Interviewer: The target is tubulin-folding cofactor B from a rosid plant, possibly just one domain of it: MYNGTFRKFKEKLASQNPSILESKISDHYMEDLCANIKVGDRCEVEPGEKRGVVKFVGRAQSLAPGFWVGVQYDEPLGKHDGMVKGTRYFDCPPLHGAMVRPDKVKVCIE

The starting binder is a nanobody: QVQLVESGGGLVQAGGSLRLSCAASGYTSSIASMGWYRQAPGKERELVAGIYIDTDKPYYADSVKGRFTISRDNAKNTVYLQMNSLKPEDTAVYYCAAWIWSSDDYRYWGQGTQVTVSS

Predicted structure:
């Protein structure tokens, strides 16, 4: 449910109940979840516990506001090569790349 | 929605060649990548080749590198798999697949085309 994508029907809900459900996504969305995610980390990505390596952490303006994690999967489980909508976030073999929200990423402990 | 139609399968002698085609129709702007899987009887479906449309960069499984070539039409709605130096172990149903931007895990599939390589 809290996947980092919010719809725009929005100002009305915020004025009635100013909860954590904002009417729009900020540039800081999920920034705090990135504190423990670094480029080069081994990781698993939900759903399906897809294994890979972190290749990018940061904002991705061509996608949506807030923070993103770029992953190169060990198997061809992705849909791109690190370029998304004209912007190169990282480089990986075709069909191995994904851009996901940080809450989907579990860094693997050695 | 996206529909995928394969063609070009058939019976061929070992060492021969076939060219598969996959035509996509419907909401084709949703497609990020296209590719080919194959499934032999009693085996799991495996990715053979794929192409990321934005960069035109191909991926090949090790078992087909140097023998198979994926390409696509400049119109971006059709992909091809040129299969050369075919071996009996290439015998399988070949399925076209399309990866879509809106989902990381969902793919559209064609109905498949049989390739049979006789010795």
């Amino acid at each position: 449910m809290y996947n980092g994508t919010f719809r725009k029907f929005k100002e009305k809900l915020a004025s009635q109940n100013p909860s954590i459900l904002e009417s729009k996504i900020s540039d800081h969305y999920m920034e705090d979840l990135c504190a423990n995610i670094k480029v080069g980390d081994r990781c698993e990505v939900e759903p399906g516990e897809k294994r890979g390596v972190v290749k990018f952490v940061g904002r991705a303006q061509s996608l949506a506001p807030g923070f993103w994690v770029g992953v190169q999967y060990d198997e061809p489980l992705g849909k791109h090569d690190g370029m998304v909508k004209g912007t190169r976030y990282f480089d990986c073999p075709p069909l191995h790349g994904a851009m996901v929200r940080p809450d989907k990423v579990k860094v693997c402990i050695e | 929605q996206v529909q995928l139609v394969e063609s070009g399968g058939g019976l061929v002698q070992a060492g021969g060649s076939l060219r598969l085609s996959c035509a996509a129709s419907g909401y084709t702007s949703s497609i990020a990548s296209m590719g080919w899987y194959r499934q032999a009887p009693g085996k799991e479906r495996e990715l053979v080749a794929g192409i990321y449309i934005d960069t035109d960069k191909p991926y090949y499984a090790d078992s087909v590198k140097g023998r198979f070539t994926i390409s696509r039409d400049n119109a971006k709605n059709t992909v091809y798999l040129q299969m050369n130096s075919l071996k009996p172990e290439d015998t399988a149903v070949y399925y076209c697949a399309a990866w879509i931007w809106s989902s990381d895990d969902y793919r559209y599939w064609g109905q498949g085309t049989q390739v049979t390589v006789s010795s």

Where do they meet?

Designer: Mostly on the target's loops. Numbering each chain sequentially, without an antibody scheme, binder Ser33 and the CDR3 loop surround target Lys79. CDR2 lies against target His80, Asp81, Met83 and Pro94, and binder Asp105 pairs with target Lys50. All structures and outcomes here are computed, with no assay behind them.

Interviewer: Would threonine in place of the binder's Tyr52 be a step backward?

Designer: No, a predicted step forward, and it carries over. In CDR2, tyrosine touches target His80 and Asp81 and hydrogen-bonds to the Met83 backbone. Threonine sits against target His80 and Pro94, while binder Asp54 gains contact with target Met83 and a bond to the Gly86 backbone. The smaller residue may let CDR2 settle closer, although CDR3 loses two backbone bonds to target Lys79.

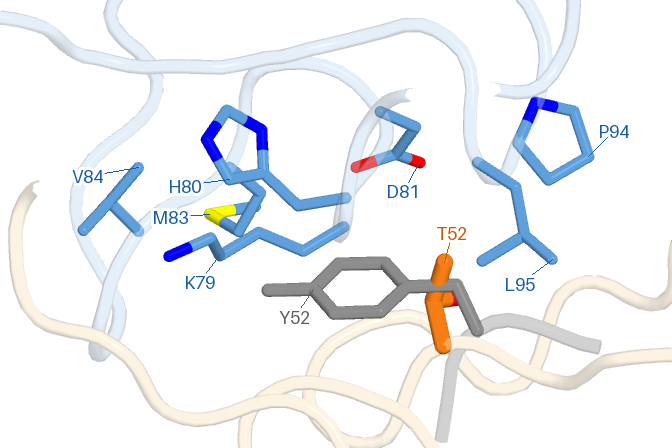
Threonine (orange) in place of Tyr52 (gray), with target residues including His80, Asp81, Met83 and Pro94 (blue). The close-ups each come from a single predicted structure, whose polar contacts are dashed; the text counts only contacts that most of the models share.

Interviewer: True or false: with asparagine in place of Tyr59, binding stays about equal.

Designer: False; predicted binding is worse. This CDR2 ring spans target Pro76, Pro94, Leu95 and His96. Asparagine bonds to the Pro94 backbone but loses Pro76 and His96, apparently a poor trade.

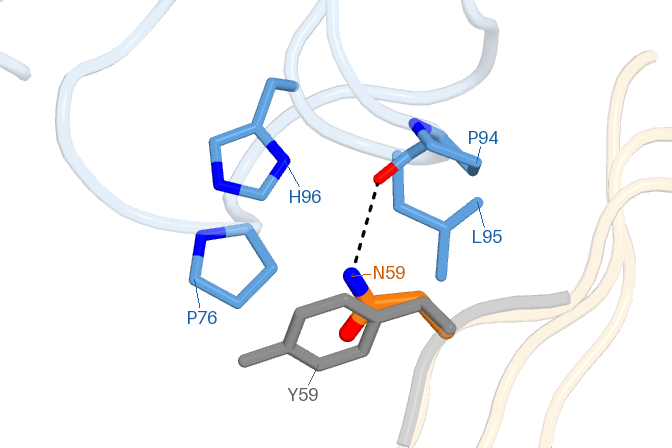
Asparagine in place of Tyr59, with target Pro76, Pro94, Leu95 and His96.

Interviewer: How does tyrosine in place of Asp104 stack up against the best design so far?

Designer: Roughly level in the predictions, and level mutants are not kept. This CDR3 position bonds to target Lys79 through its own backbone, which tyrosine can do too.

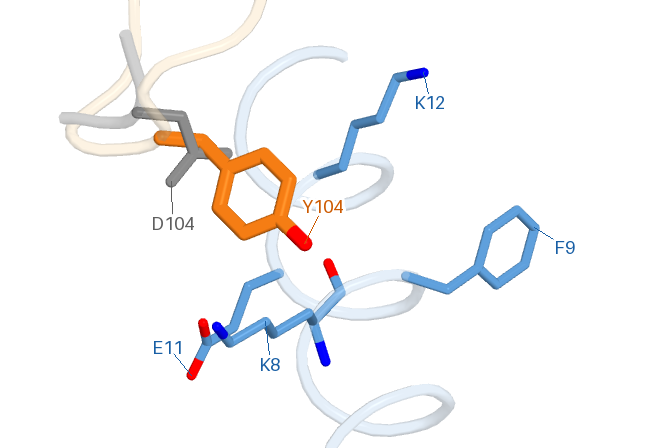
Tyrosine in place of Asp104, with target Lys8, Phe9, Glu11 and Lys12.

Interviewer: Does asparagine in place of Asp105 give the target a stronger partner?

Designer: No, an equivalent one, as modelled. Neutralizing this CDR3 residue exchanges a salt bridge to target Lys50 for contact with target Pro47, so the bridge seems dispensable.

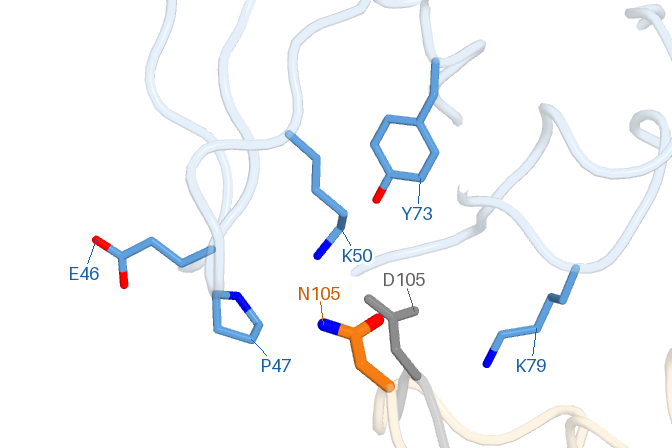
Asparagine in place of Asp105, with target Pro47 and Lys50.

Interviewer: Would one anticipate weaker binding with lysine in place of Asp54?

Designer: Yes, far weaker binding is predicted. This CDR2 aspartate touches target Met83 and hydrogen-bonds to the backbone of Lys85 and Gly86. A carboxylate can accept bonds from backbone amides and lysine cannot, which may be why the mutant has no reliable placement.

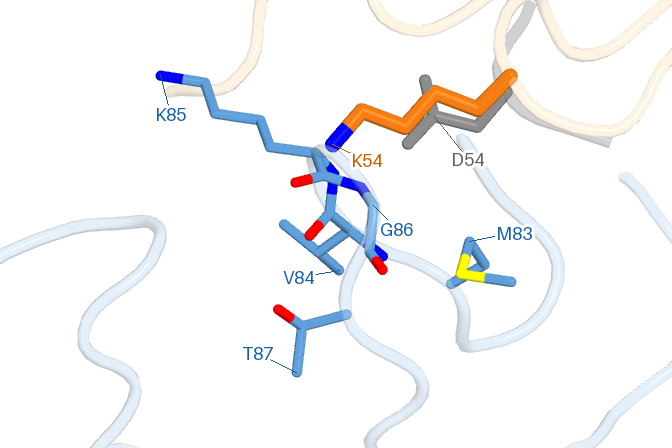
Lysine in place of Asp54, overlaid on the earlier pose, with target Met83, Lys85 and Gly86.

Interviewer: Would switching to aspartate in place of Gly50 improve our binder?

Designer: No, a large computed setback. This CDR2 glycine only grazes target Leu95. The mutant's position is uncertain, but a charged side chain plausibly fits badly beside that hydrophobic residue.

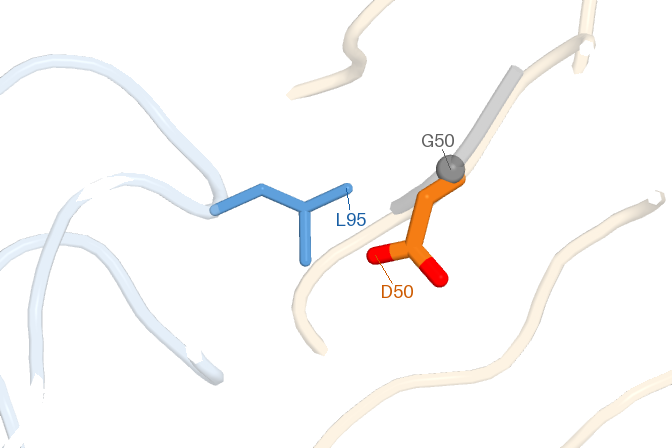
Aspartate in place of Gly50, with target Leu95.

Interviewer: Would tryptophan in place of Ser103 be a step backward?

Designer: No, the prediction is more like standing still. In CDR3, serine rests against target Trp68, whereas tryptophan merely brushes target Lys79. The large ring seems to find no useful surface.

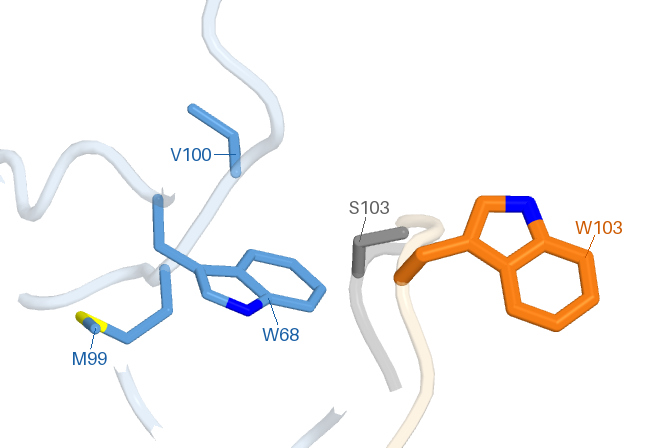
Tryptophan in place of Ser103, with target Trp68, Met99 and Val100.

Interviewer: True or false: asparagine in place of Thr52 leaves binding about the same.

Designer: False; modelled binding is far worse. Both residues touch target His80 and Pro94, so the contacts do not explain the drop.

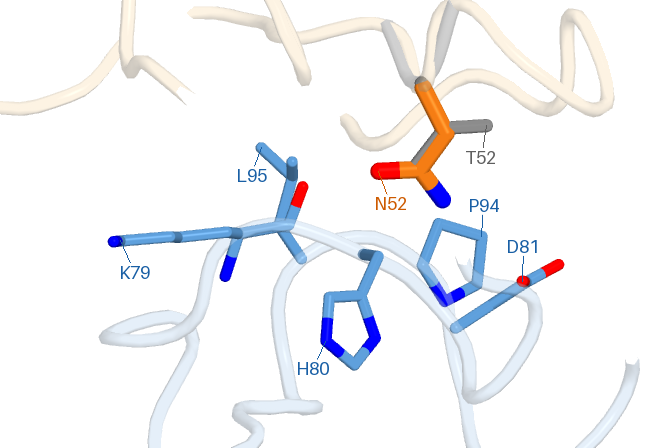
Asparagine in place of Thr52, with target His80, Asp81 and Pro94.

Interviewer: How does phenylalanine in place of Tyr59 compare with the best design so far?

Designer: About level, by prediction. It preserves the contacts with target Pro76, Pro94, Leu95 and His96. Together with the asparagine mutant here, that suggests the ring matters and the hydroxyl is optional.

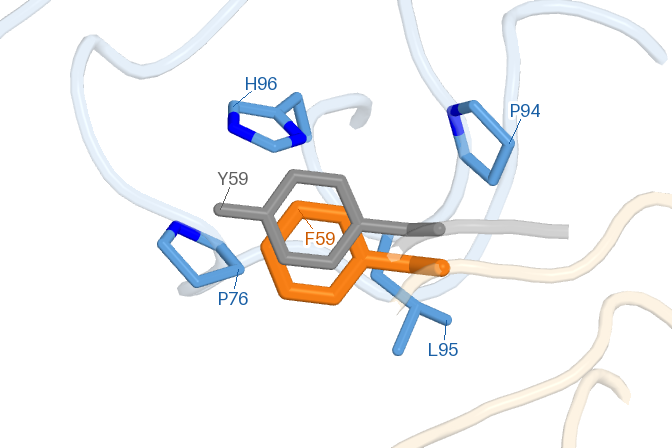
Phenylalanine in place of Tyr59, with target Pro76, Pro94, Leu95 and His96.

Interviewer: Does phenylalanine in place of Thr55 make a stronger partner?

Designer: No, a much weaker one is expected. This CDR2 threonine hydrogen-bonds to target Asp81 and nestles against both it and Met83. Phenylalanine retains only Met83, probably because it has no hydroxyl to offer the carboxylate and needs more room.

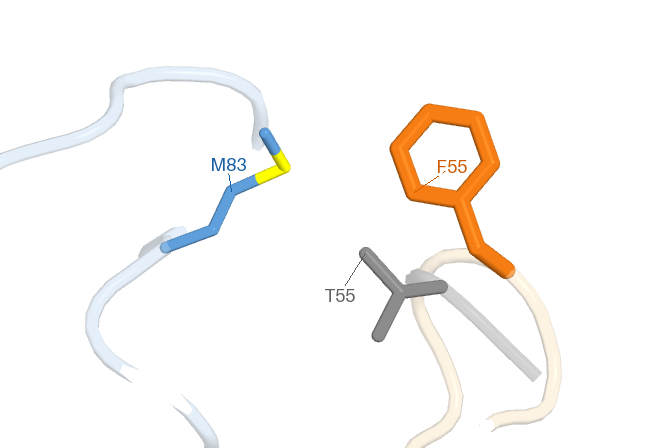
Phenylalanine in place of Thr55, with target Met83.

Interviewer: Should we anticipate weaker binding with tryptophan in place of Ser33?

Designer: Yes, predicted binding falls sharply. This CDR1 serine bonds to the backbone of target Lys79. Tryptophan touches target Lys79 and Leu95 but loses that bond. Binder Leu47 also parts from target Leu95, and binder Tyr59 from target Pro94, suggesting crowding.

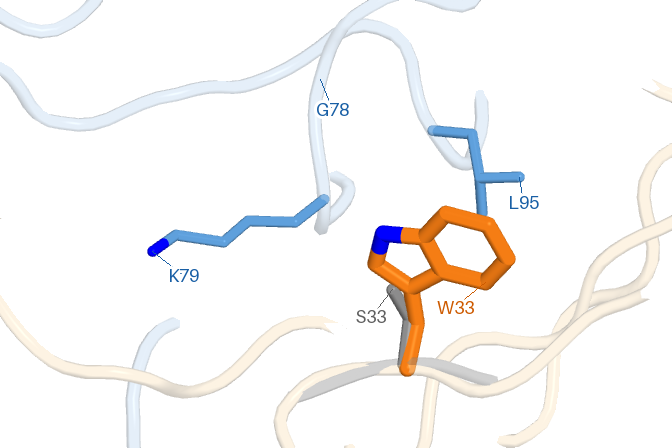
Tryptophan in place of Ser33, with target Gly78, Lys79 and Leu95.

Interviewer: Would isoleucine in place of Ala32 improve on the best design so far?

Designer: Yes, a predicted improvement, kept alongside Thr52. In CDR1, alanine touches only target Lys79, while isoleucine also reaches His80. Binder Thr52, Trp99 and Trp101 gain contacts with target Asp81, Leu95 and Leu63 respectively, though binder Tyr59 loses target Pro94. The added hydrophobic bulk probably fills spare space.

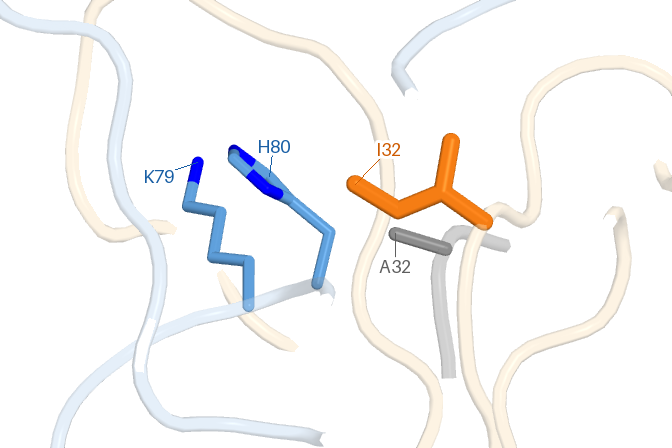
Isoleucine in place of Ala32, with target Lys79 and His80.

Interviewer: Would arginine in place of Thr52 be a step backward from there?

Designer: Yes, computed binding worsens greatly, and no dependable arrangement emerges. Threonine fits among target His80, Asp81 and Pro94. Arginine may be too long for that spot, even with an acidic neighbor available.

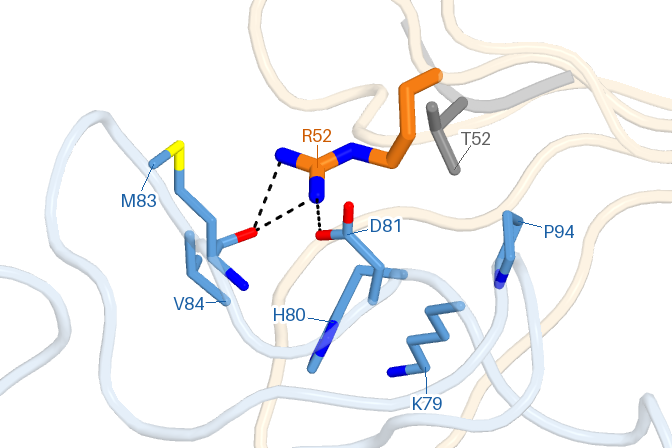
Arginine in place of Thr52, with target His80, Asp81 and Pro94.

Interviewer: True or false: phenylalanine in place of Tyr27 binds about as well as the best design so far.

Designer: False; it is predicted to bind worse. Neither residue at this CDR1 position touches the target consistently. Yet binder Trp99 loses target Leu95, and binder Ile100 loses its backbone bond to target Lys79, so the effect may be indirect.

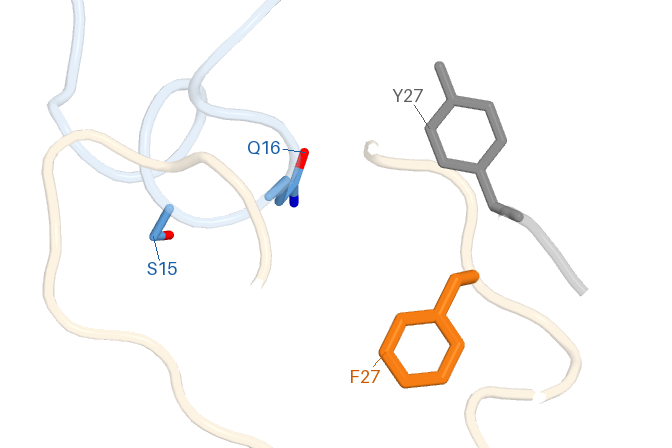
Phenylalanine in place of Tyr27, with target Ser15 and Gln16.

Interviewer: How does threonine in place of Pro58 stack up?

Designer: Roughly level, as computed. Either residue in this CDR2 position just skims target Pro94. Binder Lys57 and Tyr59 pick up target Asp81 and Pro94 respectively, while binder Asp54 loses target Met83, changes that may cancel.

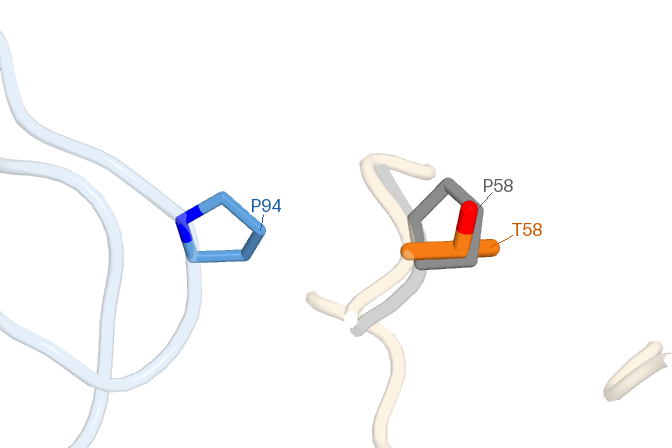
Threonine in place of Pro58, with target Pro94.

Interviewer: Does serine in place of Gly50 give the target a stronger partner?

Designer: No, a far weaker one in the predictions. Serine makes fuller contact with target Leu95, but the binder shifts. Its Tyr106 reaches target Glu11, while its Thr52 loses target His80 and Pro94, and its Thr55 stops packing against target Asp81. Since aspartate also fares badly here, lack of room seems a better explanation than charge alone.

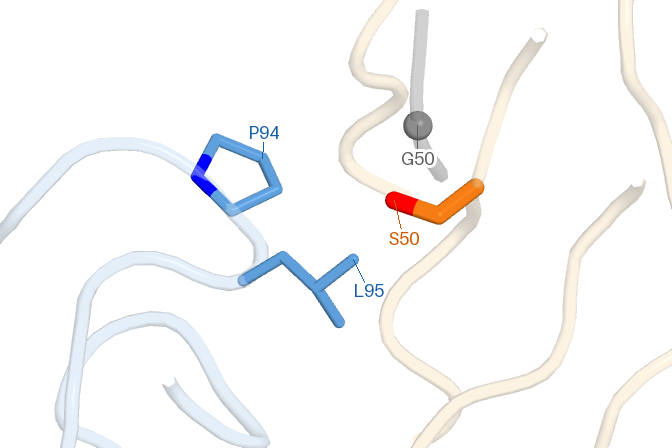
Serine in place of Gly50, with target Pro94 and Leu95.

Interviewer: Would one anticipate weaker binding with asparagine in place of Tyr27?

Designer: No, comparable binding is predicted. Again, neither residue has a lasting target contact, and the contacts leave unexplained why asparagine is tolerated when phenylalanine is not.

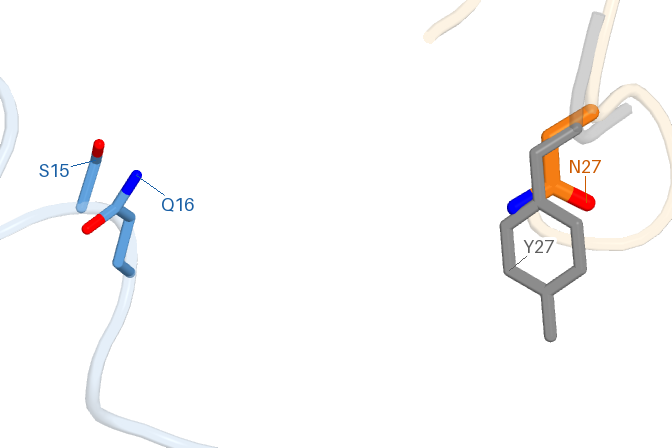
Asparagine in place of Tyr27, with target Ser15 and Gln16.

Interviewer: Would switching to valine in place of Thr52 improve our binder?

Designer: No, it is modelled as a lateral change. Valine keeps the contacts with target His80, Asp81 and Pro94. It shares threonine's compact, beta-branched shape, which tyrosine, asparagine and arginine lack, so shape appears to count for more than the hydroxyl.

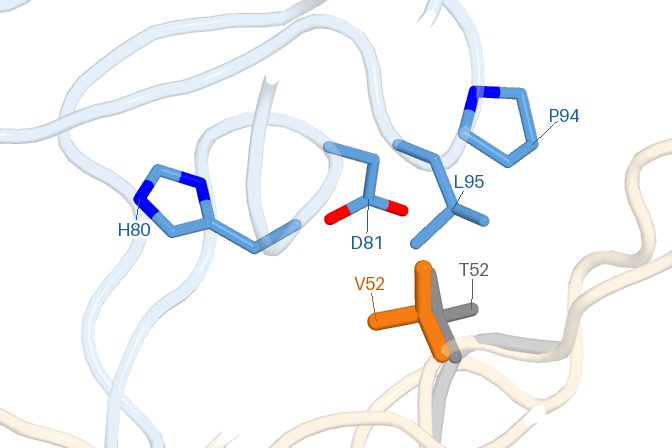
Valine in place of Thr52, with target His80, Asp81, Pro94 and Leu95.

Interviewer: Which design is best overall?

Designer: The one with two mutations, isoleucine in place of Ala32 and threonine in place of Tyr52. It has a confidently modelled interface and is predicted to bind far better than the start: QVQLVESGGGLVQAGGSLRLSCAASGYTSSIISMGWYRQAPGKERELVAGITIDTDKPYYADSVKGRFTISRDNAKNTVYLQMNSLKPEDTAVYYCAAWIWSSDDYRYWGQGTQVTVSS

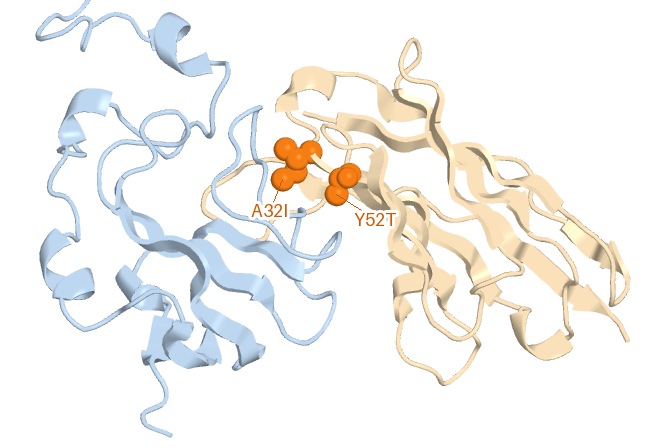
The final complex, with the target pale blue, the binder pale orange, and the binder's Ile32 and Thr52 side chains as orange spheres.

Interviewer: What does this target want from a binder?

Designer: The predictions favor a close fit around its loops from Lys79 to Gly86 and at Pro94 and Leu95. In the binder's CDR1, that means hydrophobic isoleucine at 32 and a small hydrogen-bonding serine at 33. In CDR2, they favor glycine at 50, threonine or valine at 52, aspartate at 54 for the target backbone, threonine at 55 for target Asp81, and an aromatic ring at 59 against target Pro76 and His96.

CDR3 supplies backbone bonds to target Lys79 and packing from its own Trp99 and Trp101, though no mutant tests those rings. The mutations at binder positions 58, 103, 104 and 105 make little predicted difference. The predictions argue against a side chain at 50, bulky rings at 33 or 55, lysine at 54, arginine at 52, asparagine at 52 or 59, and phenylalanine at 27.